Biochemist: A loop glutamate, ringed by antibody side chains, stands out on our target, a bacterial MIP18 family-like domain-containing protein.

The target sequence: MNTPKKKIQEIKNQLKQVLDPELKVNIVDLGLVYNIAYDLAQRKVHIQMTLTTIGCPLGPMIEKEVKEKLKDIEGIKEIEVELVWEPAWNQNMITEEGKQQLKFGW

The starting antibody Fv: VH: EVQLVESGGGLVQPGGSLRLSCAASGFTFRDYVITWVRQAPGKGLEWIGYIRYDLGTIYYASWAKSRSTISRDTSKNTVYLQMGSLRAEDMAVYYCARSPGSSIFYFDAWGQGTTVTVSS VL: AIRMTQSPSSFSASTGDRVTITCQASESILDILSWYQQKPGKAPKLLIYYTDKLASGVPSRFSGSGSGTDFTLTISSLQPEDFATYYCAQLILKQSHYWVFGGGTKVEIK

A model of the two together, with the target as the first chain:
Amino acid sequence: MNTPKKKIQEIKNQLKQVLDPELKVNIVDLGLVYNIAYDLAQRKVHIQMTLTTIGCPLGPMIEKEVKEKLKDIEGIKEIEVELVWEPAWNQNMITEEGKQQLKFGW
Amino acid sequence: EVQLVESGGGLVQPGGSLRLSCAASGFTFRDYVITWVRQAPGKGLEWIGYIRYDLGTIYYASWAKSRSTISRDTSKNTVYLQMGSLRAEDMAVYYCARSPGSSIFYFDAWGQGTTVTVSS
Amino acid sequence: AIRMTQSPSSFSASTGDRVTITCQASESILDILSWYQQKPGKAPKLLIYYTDKLASGVPSRFSGSGSGTDFTLTISSLQPEDFATYYCAQLILKQSHYWVFGGGTKVEIK
Repeated sequence: MNTPKKKIQEIKNQLKQVLDPELKVNIVDLGLVYNIAYDLAQRKVHIQMTLTTIGCPLGPMIEKEVKEKLKDIEGIKEIEVELVWEPAWNQNMITEEGKQQLKFGW
Repeated sequence: EVQLVESGGGLVQPGGSLRLSCAASGFTFRDYVITWVRQAPGKGLEWIGYIRYDLGTIYYASWAKSRSTISRDTSKNTVYLQMGSLRAEDMAVYYCARSPGSSIFYFDAWGQGTTVTVSS
Repeated sequence: AIRMTQSPSSFSASTGDRVTITCQASESILDILSWYQQKPGKAPKLLIYYTDKLASGVPSRFSGSGSGTDFTLTISSLQPEDFATYYCAQLILKQSHYWVFGGGTKVEIK
């Protein structure tokens, strides 16, 4: 695997440790992460993501947790989290793993 | 023993307001979501709103949000419902119910309810 | 907003009957629906959660099933204490979180 693909998978694995504090399911399996981009030259990560509700006051908390989970990854100098509202999130974006976590309280 | 106890019901005037309390015994609200549900005489269950006690995040039914306030007092292990501009259709039994904070998708306990009567 | 339609709204049955109550969502929903029993003058009581999981202390004659838009509560052999009103409910996760209840199904003695 080339370095960008391996780095994106590593970032995704770390994002699976970031929980939505209301639903107690990780943001990847909730389908909240729309895009992960890694610029090798700039060593910059761009996370495009949403929340389950527009204007959720927990946005800054979740952004902080994302940055905390990614800060120690080798080859990352800068982390940008962009909150987007299009496409609108809905419960059909939850992965099968996320649906199991909802039912078993992970 | 887990119990939720609603209080503050009674007779109110049209255009008036209500302030209901939901007190916990046998558990602390910190790890729970608390939901207000009402039931008009001979009618079904109607969701009003809920509060995630630890985070303080609140959601309301669309019909309720313009005239309702759900709040908590963390020092008293108590959740409140305040509703203004009362009408005849607000006459109901008001329940609080809890959901585990780890799995908010069902109500595992309900209070016995408090009755609000709106005079003509 | 998503609506839940319960059917029938009421019916009469005899002890020992198999009873099936349906809950239909206006669009596909998650497999996390719950069922509640309410007797006159009493608060609702949880029977089934996560569509098909029996709550603690609920007799095994109760069962739930379904997915997508169609969900059912079944009582395999109706007992005298089962004459009550039954409600389905689910928390909907959209741009705002909200609870939807079915309209209720009243099971009456024949």

Structural biologist: The structures and binding effects here are a model's presumably reasonable guesses, not measurements. Antibody residues carry HC or LC, for heavy or light chain, and are numbered sequentially along each; unmarked residues are the target's. Each mutant is compared with the reference, the best design so far.

Biochemist: Any binding benefit from HC F105Y with LC L93P?

Structural biologist: None; a large liability is predicted. HC Phe105, in CDR-H3, normally touches Leu102, while LC Leu93, in CDR-L3, lies against Leu23 and Trp89 and hydrogen-bonds through its backbone to Gln91. Proline could disrupt that, but the mutant has no reliable pose.

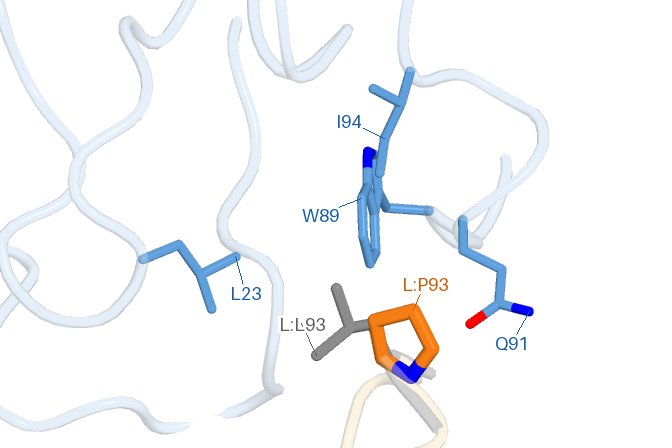
LC L93P overlaid on the reference pose near Leu23, Trp89 and Gln91, with the old side chain gray, the new orange and target residues blue. Here and below, any dashes link polar atoms that lie close in one sampled model; the text counts only contacts that most of the models share.

Biochemist: How do HC S102V and HC F105Y affect binding strength?

Structural biologist: Predicted strength drops sharply. HC Val102 loses serine's faint contacts. HC Tyr105 still meets Leu102, but neighboring HC Ile104 leaves Leu23. The added hydroxyl may suit this greasy patch poorly, though valine could share the blame.

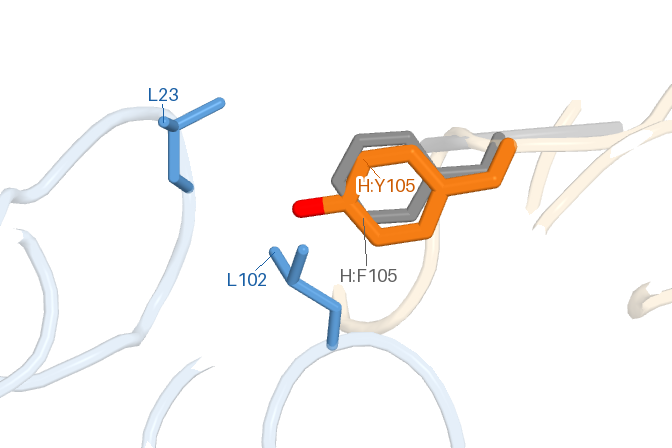
HC F105Y beside Leu23 and Leu102.

Biochemist: Would switching to LC D31L with LC L93K improve our hit?

Structural biologist: No, a major predicted setback, with no trustworthy pose. LC Asp31, in CDR-L1, forms a salt bridge with Lys103 that leucine cannot make, and lysine brings charge to the hydrophobic Leu23–Trp89 surface. Either could hurt.

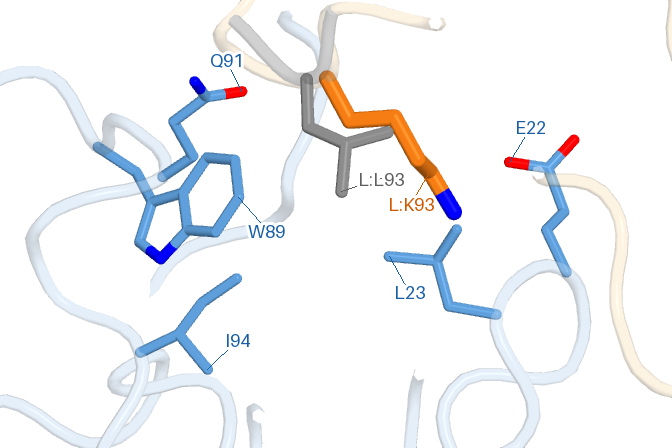
LC L93K overlaid on the reference pose near Leu23, Trp89 and Gln91.

Biochemist: Is HC F105L with LC K94G an upgrade or a downgrade?

Structural biologist: A predicted upgrade, and our new reference. HC Leu105 reaches Lys103 as well as Leu102, while LC Gly94, like the lysine, only grazes the target. LC Tyr50 gains Phe104 and LC Leu93 gains Leu102, although hydrogen bonds to Glu22 and Thr52 go. Leucine may fit these helical residues better, but glycine could also contribute.

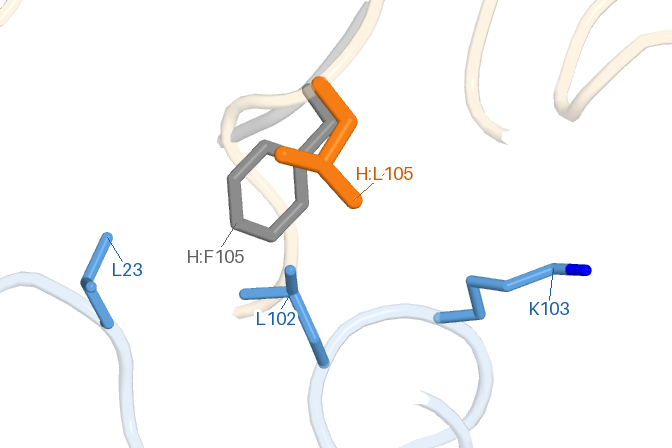
HC F105L beside Leu23, Leu102 and Lys103.

Biochemist: Would LC I32F, LC Y50S and LC G94I be a gain or a loss?

Structural biologist: A predicted loss. LC Phe32 extends beyond Lys103 to Lys99 and Leu102, and LC Ile94 reaches Gln91. But LC Ser50, in CDR-L2, lacks tyrosine's Phe104 contact and hydrogen bond to the Lys103 backbone, and LC Leu93 loses a backbone bond to Gln91. Those losses may outweigh the extra packing.

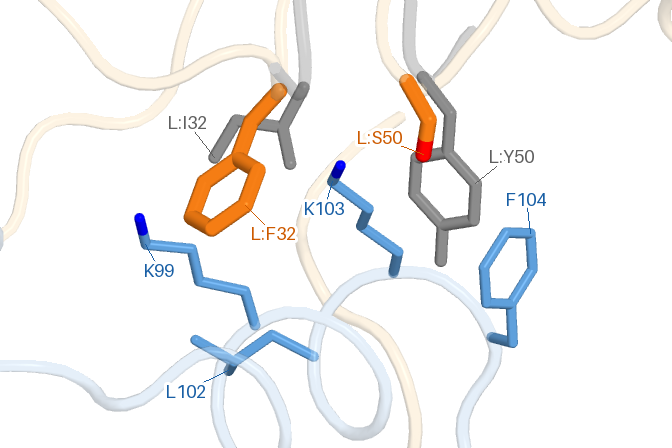
LC I32F and LC Y50S near Lys99, Leu102, Lys103 and Phe104.

Biochemist: Does binding benefit from HC S102G and HC S103G?

Structural biologist: No predicted benefit, no harm, so the reference stays. These CDR-H3 serines only skim Lys24, Leu102 and Lys103, so removing their side chains presumably costs little.

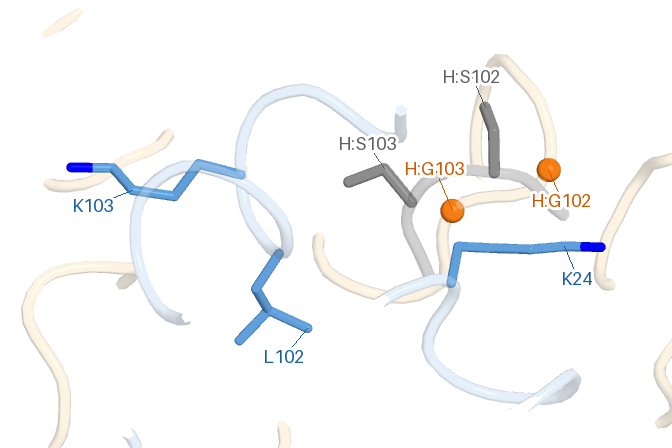
HC S102G and HC S103G near Lys24, Leu102 and Lys103.

Biochemist: What is the impact of HC R52N with LC H97F?

Structural biologist: Predicted binding is essentially unaffected. In CDR-H2, HC Asn52 gives up arginine's hydrogen bonds to the Pro21 and Glu22 backbone, but removes a positive charge near Lys24. LC Phe97 rests on Leu23, Thr52 and Thr53, which histidine only brushes. The effects may cancel.

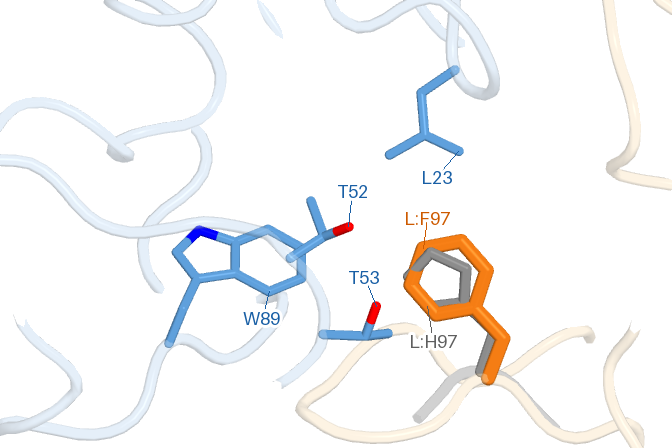
LC H97F near Leu23, Thr52, Thr53 and Trp89.

Biochemist: Would HC S103R with LC S28T improve on the reference?

Structural biologist: No, the prediction is a lateral change. HC Arg103 reaches well beyond serine, hydrogen-bonding to the Lys103 and Phe104 backbone, while LC Thr28 stays marginal beside Gln91. Lost contacts elsewhere, with Pro21 and Leu102, may offset the new bonds.

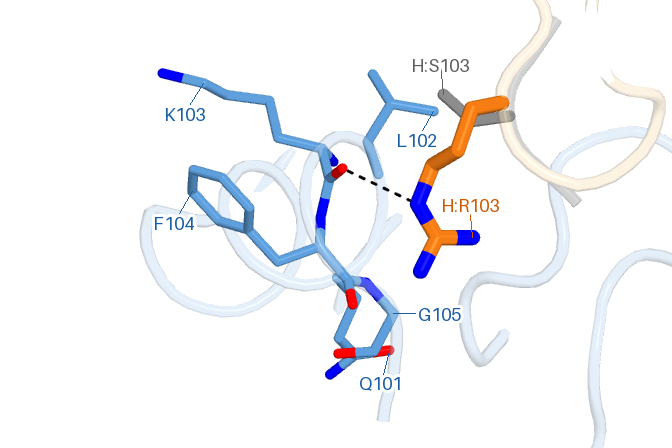
HC S103R near Leu102, Lys103 and Phe104.

Biochemist: Upgrade or downgrade for HC D54R, LC Q95L and LC H97L?

Structural biologist: A steep predicted downgrade, without a dependable pose. Arginine replaces an aspartate near Lys24, inviting repulsion. The leucines remove polar groups from CDR-L3, where LC Gln95 touches Ile54 and LC His97 skirts Thr52. The causes cannot be separated.

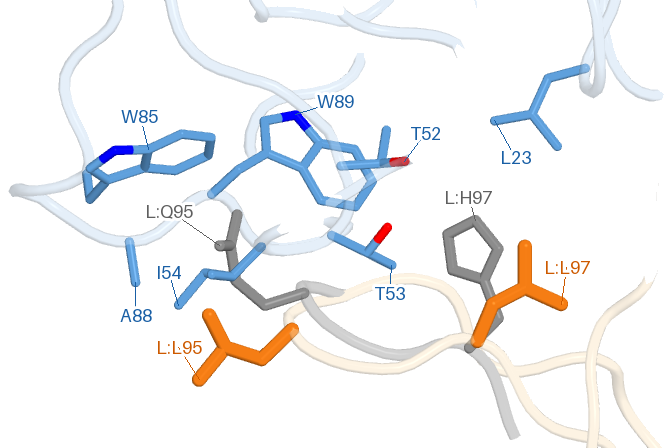
LC Q95L and LC H97L near Leu23, Thr52, Ile54 and Trp89.

Biochemist: Gain or loss from HC R52Q with HC S102E?

Structural biologist: Neither, by prediction. HC Gln52 drops arginine's backbone bonds, and HC Glu102, like serine, hardly reaches Lys24, forming no salt bridge. Again, relieving repulsion from Lys24 may repay the lost bonds.

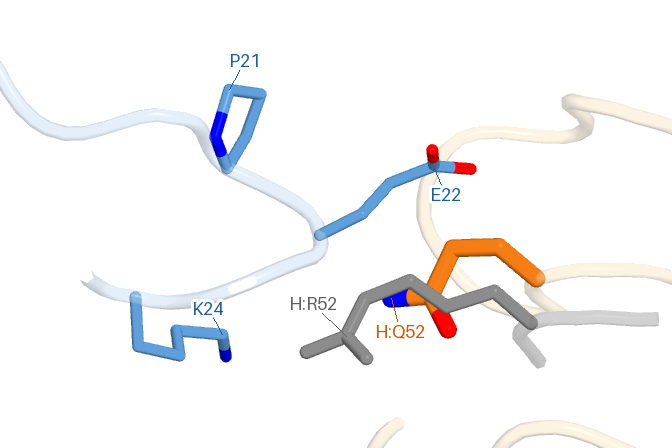
HC R52Q near Pro21, Glu22 and Lys24.

Biochemist: Any benefit from HC L55E with HC L105S?

Structural biologist: None; they are a severe predicted liability, leaving the pose uncertain. HC Leu55 covers Pro21 and Glu22, so glutamate there would face a like charge. Serine probably cannot replace the packing of HC Leu105 against Leu102 and Lys103.

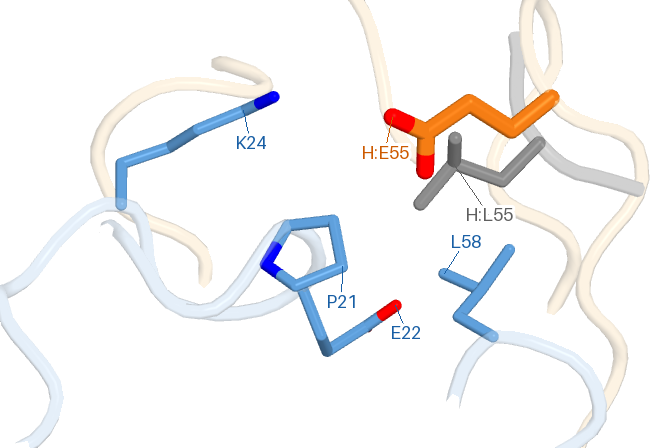
HC L55E near Pro21, Glu22, Lys24 and Leu58.

Biochemist: What do HC Y59F and LC L93D do to binding strength?

Structural biologist: It falls steeply in the prediction, and no credible pose emerges. HC Tyr59, against Thr53, loses only its hydroxyl. I suspect the aspartate more, since it puts charge where LC Leu93 meets Leu23, Trp89 and Leu102.

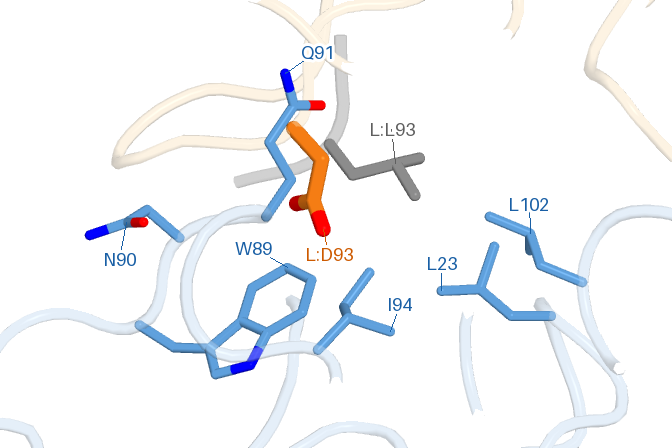
LC L93D overlaid on the reference pose near Leu23, Trp89 and Leu102.

Biochemist: Would adopting HC Y59H and LC H97R improve our hit?

Structural biologist: Yes, a predicted improvement, and this becomes the reference. HC His59 trades tyrosine's Thr53 contact for a hydrogen bond to Glu22. LC Arg97 replaces glancing contacts with a salt bridge to Glu22, a hydrogen bond to Thr52 and packing on Leu23. Pairing that carboxylate from both chains plausibly explains it.

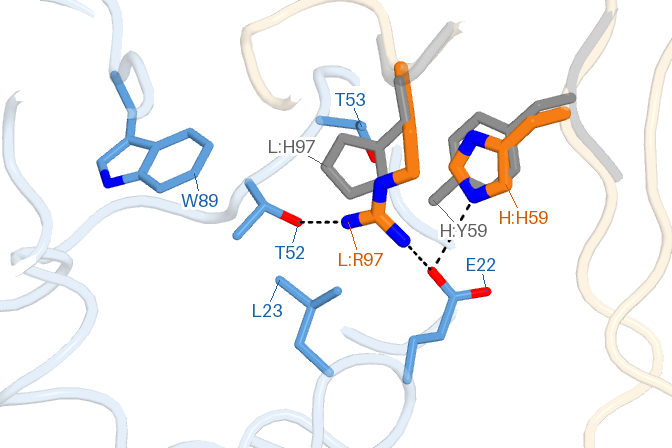
LC H97R and HC Y59H around Glu22, Leu23 and Thr52.

Biochemist: Are HC L55V, LC Y50W and LC Q95M together an upgrade?

Structural biologist: A predicted downgrade. LC Met95 spreads beyond Ile54 and Ala88 to Thr53, Trp85 and Trp89. However, the shorter HC Val55 pulls away from Pro21 and Glu22, and LC Trp50 keeps tyrosine's packing without its bond to the Lys103 backbone. Broader contact apparently fails to compensate.

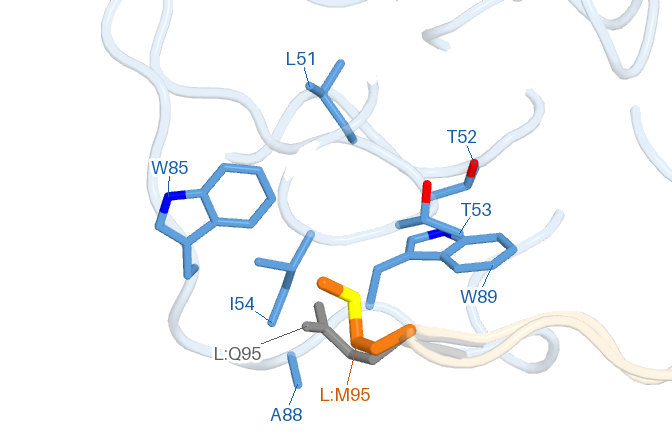
LC Q95M near Thr53, Ile54, Trp85, Ala88 and Trp89.

Biochemist: Gain or loss from HC S102G and HC S103G, now with LC I32T?

Structural biologist: A predicted gain, so all three enter the reference. LC Thr32 keeps isoleucine's Lys103 contact, and the glycines remain peripheral. Elsewhere, HC Pro100 settles against Trp106 and HC Asp31 forms a salt bridge with Lys24, perhaps because CDR-H3 sits differently. The glycines alone were neutral on an earlier reference, so threonine or the combination may be responsible.

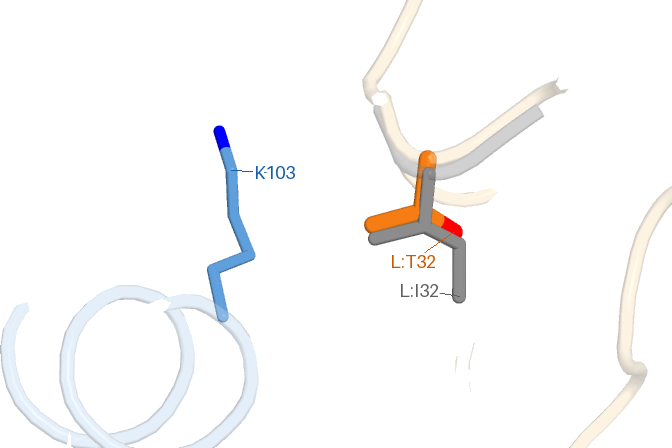
LC I32T beside Lys103.

Biochemist: Any benefit from HC H59Y, HC G102N and LC R97F?

Structural biologist: None; expect a large liability. HC Tyr59 touches Glu22 without histidine's hydrogen bond. LC Phe97 keeps Leu23 but forfeits the Glu22 salt bridge and Thr52 bond, while HC Asn102 makes only slight contacts. HC Arg52 now pairs with Glu22, apparently an inadequate replacement.

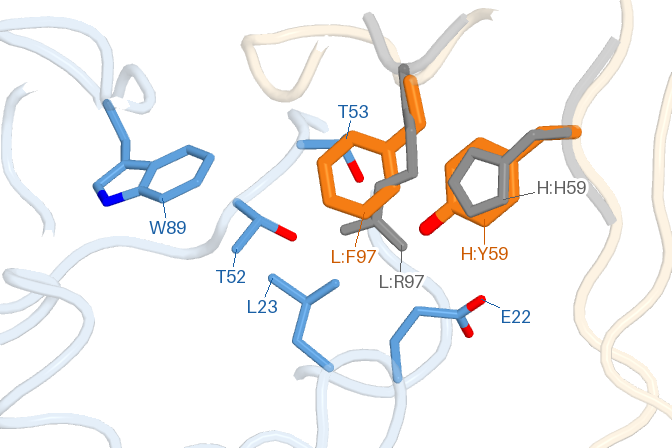
LC R97F and HC H59Y around Glu22, Leu23 and Thr52.

Biochemist: How do HC R52T and HC L105D affect binding?

Structural biologist: Predicted strength decreases greatly. HC Thr52 touches Glu22 without arginine's backbone bond, HC Asp105 loses leucine's hold on Leu102 and Lys103, and the Lys24 bridge and Trp106 contact disappear. Earlier mutants tolerate replacing that arginine, so I suspect the charge beside Leu102.

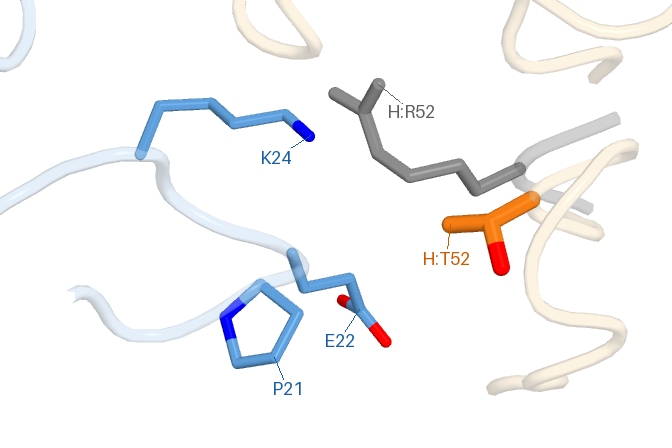
HC R52T near Pro21, Glu22 and Lys24.

Biochemist: Which design is best overall?

Structural biologist: The one carrying HC Y59H, HC S102G, HC S103G, HC F105L, LC I32T, LC K94G and LC H97R. It is predicted to bind far better than the start, with a confidently modelled interface.

Its sequence: VH: EVQLVESGGGLVQPGGSLRLSCAASGFTFRDYVITWVRQAPGKGLEWIGYIRYDLGTIHYASWAKSRSTISRDTSKNTVYLQMGSLRAEDMAVYYCARSPGGGILYFDAWGQGTTVTVSS VL: AIRMTQSPSSFSASTGDRVTITCQASESILDTLSWYQQKPGKAPKLLIYYTDKLASGVPSRFSGSGSGTDFTLTISSLQPEDFATYYCAQLILGQSRYWVFGGGTKVEIK

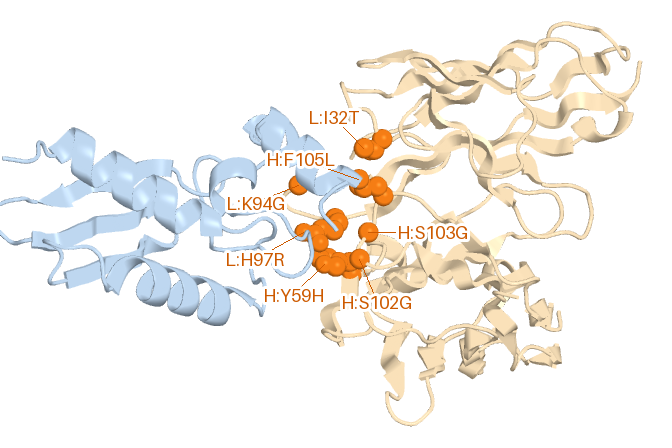
The final complex, with the target pale blue, the antibody pale orange and side chains differing from the start as orange spheres.

Biochemist: So what does this target want?

Structural biologist: The predictions favor surrounding Glu22 with hydrogen-bond donors and a positive charge: HC Thr57, HC His59 and LC Arg97. They favor leucines at HC 55, HC 105 and LC 93, against Pro21, Leu102 and Trp89 respectively. Lys103 suits LC Asp31 at its charge and LC Tyr50 at its backbone, while HC Asp31 pairs with Lys24. HC 102 and HC 103 can be glycine, and HC 52 appears fairly tolerant.

Although these substitutions come in combinations, the predictions argue against charged or polar replacements for those leucines, and against trading the hydrogen bonds of LC Tyr50 or LC Arg97 for more packing.